# Mutating a minibinder against a Neptunomonas N-acetyltransferase

The target is an N-acetyltransferase from Neptunomonas, or possibly one domain of it. The starting site combines loops with neighboring helices and is rich in charged side chains. All structures and binding effects here are computed estimates, not measurements.

Target sequence: MLASSRLILRTATAEDAPFIYQLYNEPSFKEHIADKNIHSLDAAKQYLCDGPFAKAAGLGLFVVETKADSKAIGVCGLIQRDELPRPDLGYALLPDAWGCGYAFEAAKCVIDSANDSEILAICRPSNTKSAAVLTRLGFKVLRPITVANVTNDLYSLGTD

Starting binder, 92 residues: GPGAAGPGGPSLEERRRRFRRDLRIVAREHRARGASSRRERRRQRRAVRRNAAELYENYFEFDEDFVMTPEQAAETRRQAEELLAEVLAELQ

Predicted complex (target, then binder):
Amino acid sequence: MLASSRLILRTATAEDAPFIYQLYNEPSFKEHIADKNIHSLDAAKQYLCDGPFAKAAGLGLFVVETKADSKAIGVCGLIQRDELPRPDLGYALLPDAWGCGYAFEAAKCVIDSANDSEILAICRPSNTKSAAVLTRLGFKVLRPITVANVTNDLYSLGTD
Amino acid sequence: GPGAAGPGGPSLEERRRRFRRDLRIVAREHRARGASSRRERRRQRRAVRRNAAELYENYFEFDEDFVMTPEQAAETRRQAEELLAEVLAELQ
Repeated sequence: MLASSRLILRTATAEDAPFIYQLYNEPSFKEHIADKNIHSLDAAKQYLCDGPFAKAAGLGLFVVETKADSKAIGVCGLIQRDELPRPDLGYALLPDAWGCGYAFEAAKCVIDSANDSEILAICRPSNTKSAAVLTRLGFKVLRPITVANVTNDLYSLGTD
Repeated sequence: GPGAAGPGGPSLEERRRRFRRDLRIVAREHRARGASSRRERRRQRRAVRRNAAELYENYFEFDEDFVMTPEQAAETRRQAEELLAEVLAELQ
């Protein structure tokens, strides 16, 4: 479990299935990240079991909650993809949580807790809001990269 | 043309509400740690001011698509400064 001034980042459980179902079916999630074909609460529960969620400290996505009301607002964590040599920062928030600095705050929490000397990130060139978050965190763009047949910008952050 | 589907992110009034909520929580957390010296109390006040500035930036300045009129910005700043003064006075 990680914490910031406004947020708690915790491991997911099966009880998060309604939240995961909602988040992963947001049009913005499908457009900017991926369609995971989560068509039922049972599918969401299965995805919580076999998806890239953190099971303990370290690698994987955490559920992001607000401290004020313990409301789940998104996911954030480090993911190891086959296409990349280092873990990359991933996050997604419900629309009601956008524009309030939560993505930056959650990501900084994850970055500050990491033991990695370099953290990567990928983001579509058209996703200027995500690019702004990465730039504010200190990531620098390196080059284009294709992941799952989609062209992204590859970003890098040195953690020392 | 815009329809019933609004843009992402909360309204001005909701951002103001979240700012007030979070600043009170942050101040309460600092107070709970306690401070027994004049130096410690000064550090607490400085930390709360820094947290308030970060919250203000997060709720009102971070999102390029969220725009306030000059009148809205002035009122938002006034409300934030009033609450900050209130919570700082409570740290004595």

Each round mutates the baseline, the best binder so far.

## The helical face

Round 1 combines P10E, E29Q and F62Y, which are expected to weaken binding sharply. In the baseline, P10 rests on target C100, E29 pairs with target K67, and F62 lies against target V133 and R136. All three sites become more polar or lose charge, but the variant has no reliable pose to show which matters.

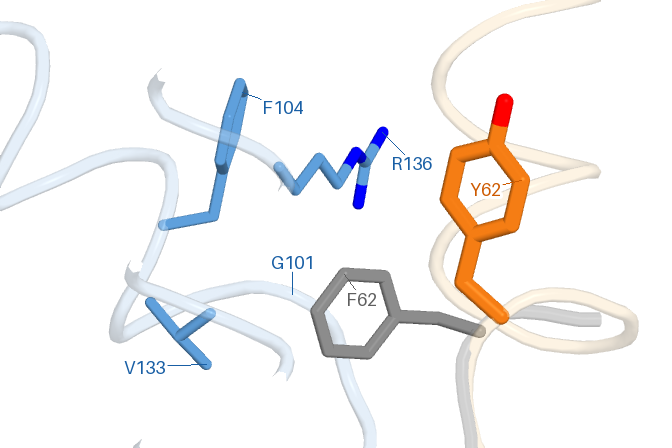
F62Y overlaid on the baseline pose near target V133 and R136, with the old side chain gray, the new orange and target residues blue. In every panel, a dashed line is a polar contact in that particular model; the text counts only contacts that most of the models share.

When R15S, R18L, D22H and D65L are applied in round 2, binding should weaken greatly. Binder R15 hydrogen-bonds to the target G99 backbone, R18 and D65 form salt bridges with target D96 and K129, and D22 touches target R6. Removing these charges together may explain why the variant cannot be placed confidently.

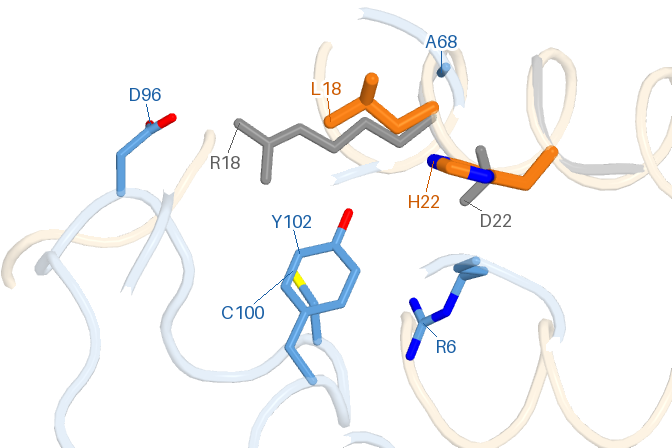
D22H and R18L overlaid on the baseline pose near target R6 and D96.

In round 3, R18P with E57Q gives looser predicted binding than the baseline. The salt bridges to target D96 and R136 disappear, and proline probably strains helix 1. The pose shifts: binder V26 reaches target S5, while binder R21 loses its hydrogen bond to target Y102.

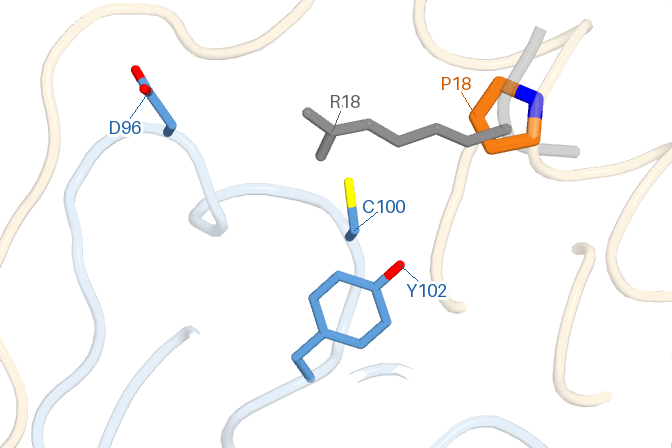
R18P near target D96, C100 and Y102.

Round 4 introduces E57V and F62E, which are expected to strengthen binding and are kept. V57 gives up the salt bridge to target R136, but E62 takes it over and touches target G101, perhaps from a better position. Binder R21 also gains a salt bridge with target D69, and binder Y59 settles against target Y102.

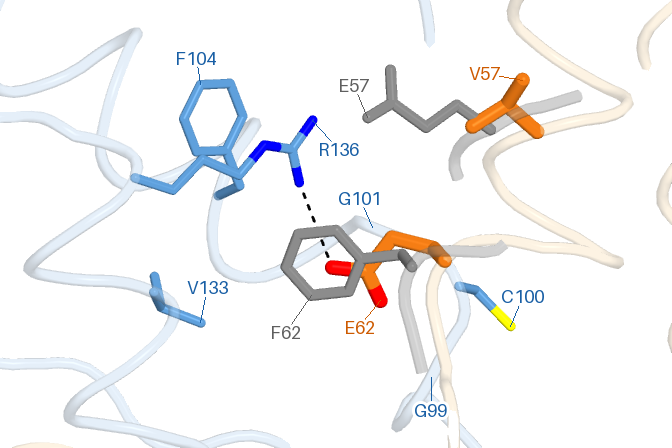
F62E and E57V near target G101 and R136.

## The binder's N-terminus and adjoining helices

With G3V and R15L in round 5, binding should become much weaker. In the baseline, G3 makes a backbone hydrogen bond with target Y91. Leucine cannot replace the side-chain hydrogen bond from R15 to target G99, a plausible reason why no dependable pose emerges.

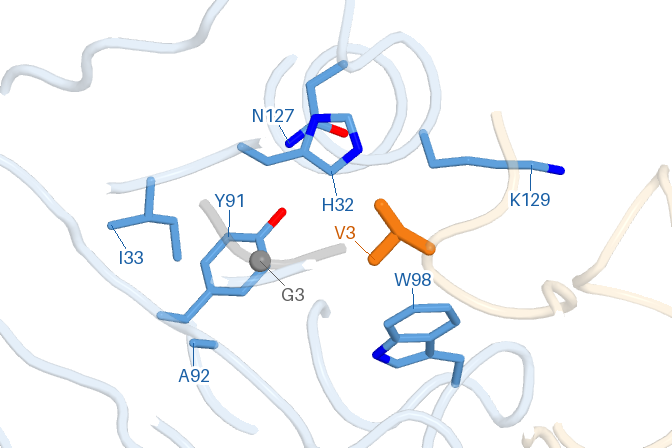
G3V overlaid on the baseline pose near target Y91 and A92.

In round 6, I25R and E29Q produce tighter predicted binding and enter the baseline. I25 touches only target A68, whereas R25 also lies along target K67 and hydrogen-bonds to the target S5 backbone. That reach may outweigh the repulsion from the lysine. Binder position 29 now has no lasting contact with either side chain.

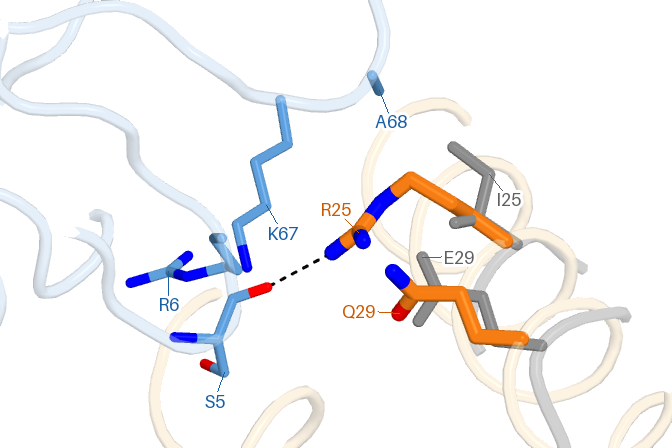
I25R and E29Q near target S5, K67 and A68.

Round 7 pairs A4S with R15E, and a large loss of affinity is expected. A4 only grazes target W98, N127 and K129. The complex is uncertain, but glutamate's inability to donate a hydrogen bond to target G99 is the likelier cause.

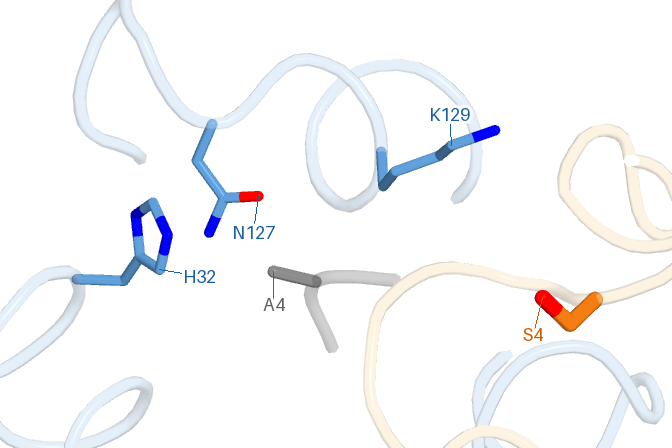
A4S overlaid on the baseline pose near target H32, N127 and K129.

When round 8 applies G3P, R15Q and E64K, binding should fall steeply. Here G3 merely brushes the target around Y91, and E64 holds no contact. Proline lacks a backbone NH, and glutamine may be too short to reach target G99, though no credible pose confirms either explanation.

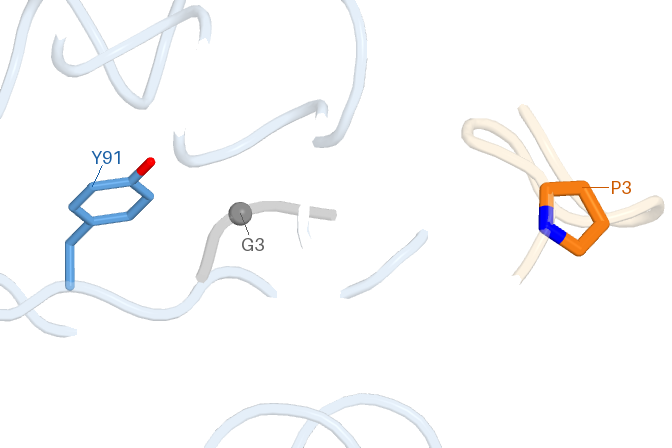
G3P overlaid on the baseline pose near target Y91.

In round 9, R15E with N58Y gives far looser predicted binding. The donor to target G99 is removed again, and a bulky ring replaces the asparagine against target R6. Placement is unreliable, and the two effects cannot be separated.

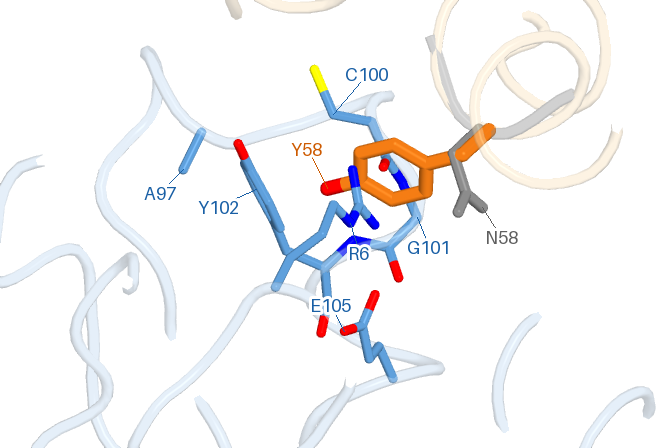
N58Y overlaid on the baseline pose near target R6, G101 and Y102.

## The pocket at target R6 and Y102

Round 10 tests R25Y and Y59V, which are expected to weaken binding severely. Binder Y59 hydrogen-bonds to target R6 and Y102 and nestles against both and target C100. Valine has neither its ring nor its hydroxyl, and the arginine bonded to target S5 is also gone. No convincing pose remains.

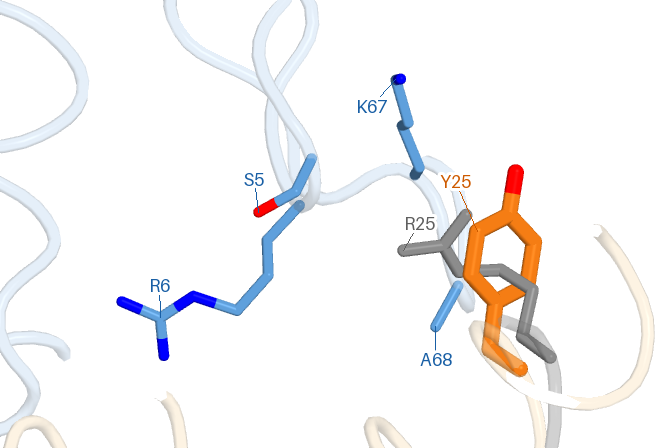
R25Y near target S5, K67 and A68.

With R25Q and Y59L in round 11, binding should again be much weaker. The model cannot settle on a complex. Leucine is larger than valine but still cannot hydrogen-bond to target R6 or Y102, and glutamine has less reach than R25.

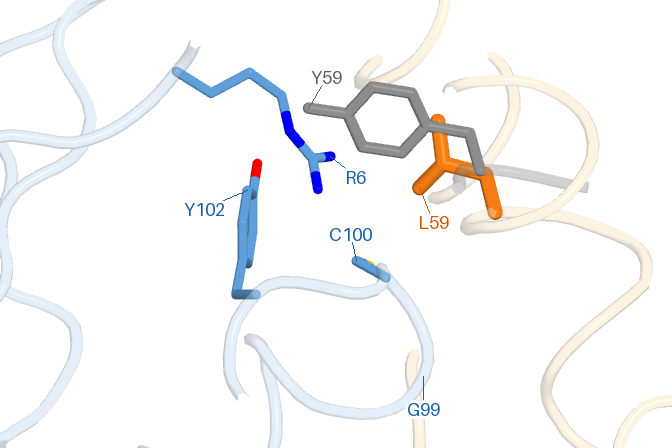
Y59L near target R6, C100 and Y102.

In round 12, N58L and Y59L produce far looser predicted binding than the baseline. Both neighbors of target R6 become nonpolar, and the pose is doubtful. Because R25 is intact this time, suspicion falls on the loss of Y59.

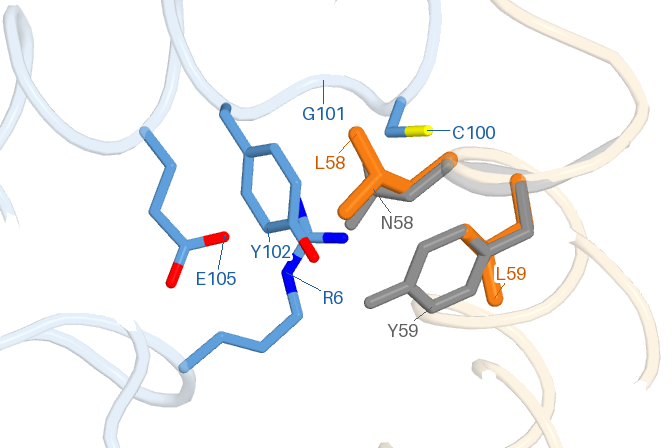
Y59L and N58L overlaid on the baseline pose near target R6 and Y102.

## The periphery and the strand at target Y91

Round 13 brings F19Y, Q29E and N51E, which are expected to strengthen binding and are retained. None touches the target consistently before or after, so their contacts do not explain the gain. Elsewhere, binder P2 comes to rest on target Y91, C123 and L134, while binder D22 loosens from target R6.

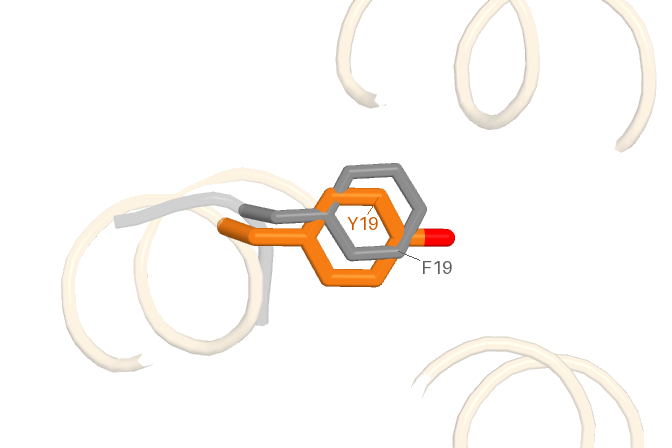
F19Y, with no target residue close enough to be drawn.

When A4V and Y59M are applied in round 14, binding should weaken greatly. The binder adopts a different pose in which neither residue holds the target. A4's contacts with target S28 and H32 vanish, as does the Y59 network, whose hydrogen bonds methionine presumably cannot reproduce.

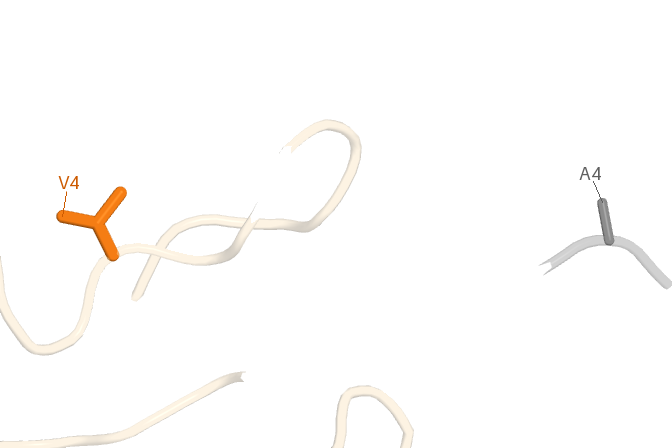
A4V, with the old binder overlaid on the new pose and no target residue close enough to be drawn.

In round 15, G1V, R18K, D22L and E62R yield much looser predicted binding. In the baseline, G1 bonds to the target Y91 backbone and D22 skims target R6 and A68. Lysine may not match R18's grip on target D96, and R62 would face like-charged target R136. The pose is too uncertain to assign the cause.

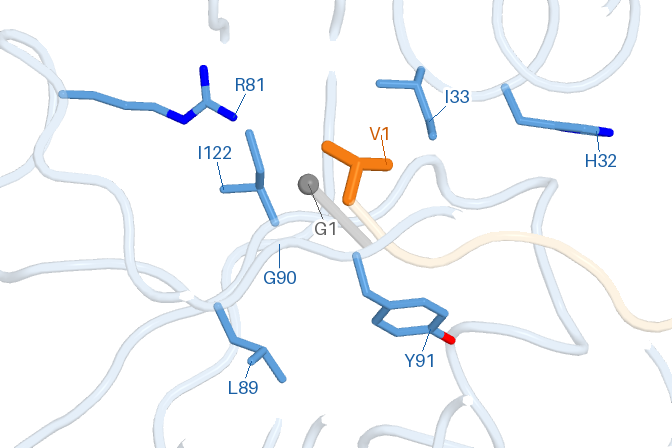
G1V near target L89, G90 and Y91.

Round 16 combines P2F, G3L, A4V and E62V, which are expected to strengthen binding and are adopted. F2 enters a hydrophobic pocket lined by target F29, I33, L61, V75, I79 and Y91. L3 covers target G90, Y91, C123, S130 and L134, and its backbone bonds to target N127. V4 sits against target S28, F29 and A92.

Backbone hydrogen bonds from F2 and V4 to target Y91, and from V4 to target L93, pair the binder's strand with the target's. V62 trades the salt bridge with target R136 for contact with target C100. The buried strand probably drives the gain, although no mutation is isolated. Valine's fit at position 4 also points to Y59M as the problem in round 14.

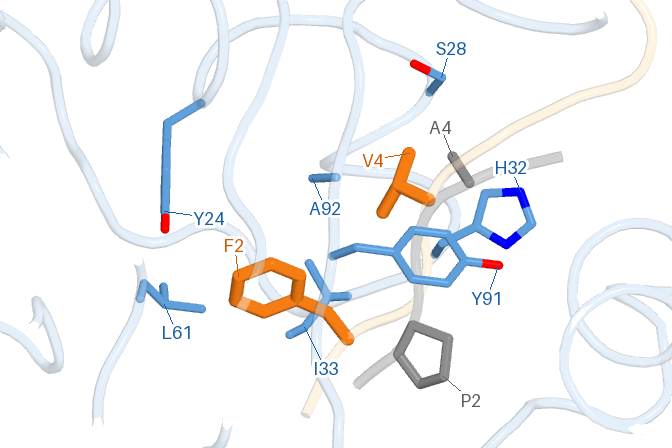
P2F and A4V near target S28, I33, L61 and Y91, with the old binder overlaid on the new pose.

## The complete interface

The round 16 design is the best overall, with a confidently modelled interface and far stronger predicted binding than the start. It carries P2F, G3L, A4V, F19Y, I25R, N51E, E57V and F62V.

Final binder: GFLVAGPGGPSLEERRRRYRRDLRRVAREHRARGASSRRERRRQRRAVRREAAELYVNYFEVDEDFVMTPEQAAETRRQAEELLAEVLAELQ

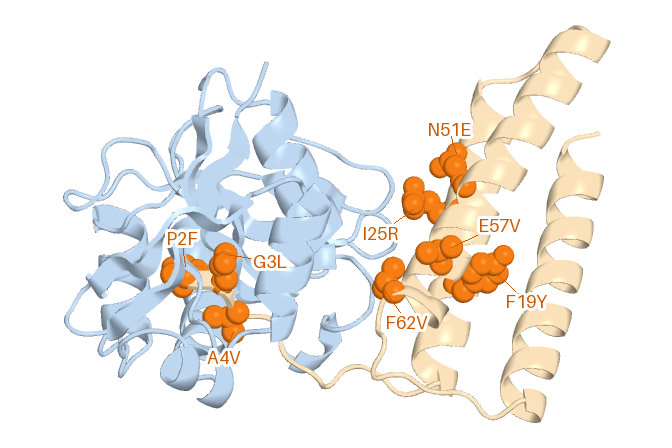
The final complex, with the target pale blue, the binder pale orange and side chains that differ from the start as orange spheres.

The predictions favor a hydrophobic strand at binder positions 2 to 4, with an aromatic ring in the pocket and a backbone free to pair with target Y91 and L93. Along helix 1, they favor arginines: R15 for target G99, R18 for target D96, R21 for target D69 and Y102, and R25 for target S5. Binder Y59 supplies a ring and hydroxyl for target R6 and Y102, while binder D63 and D65 offer acids to target K129. Binder position 62 accepts glutamate or valine, so a salt bridge to target R136 appears optional.

The mutations to avoid are replacements of R15, R18 or Y59, and probably proline within helix 1. Every variant containing one is predicted to bind more weakly, although each also carries other mutations.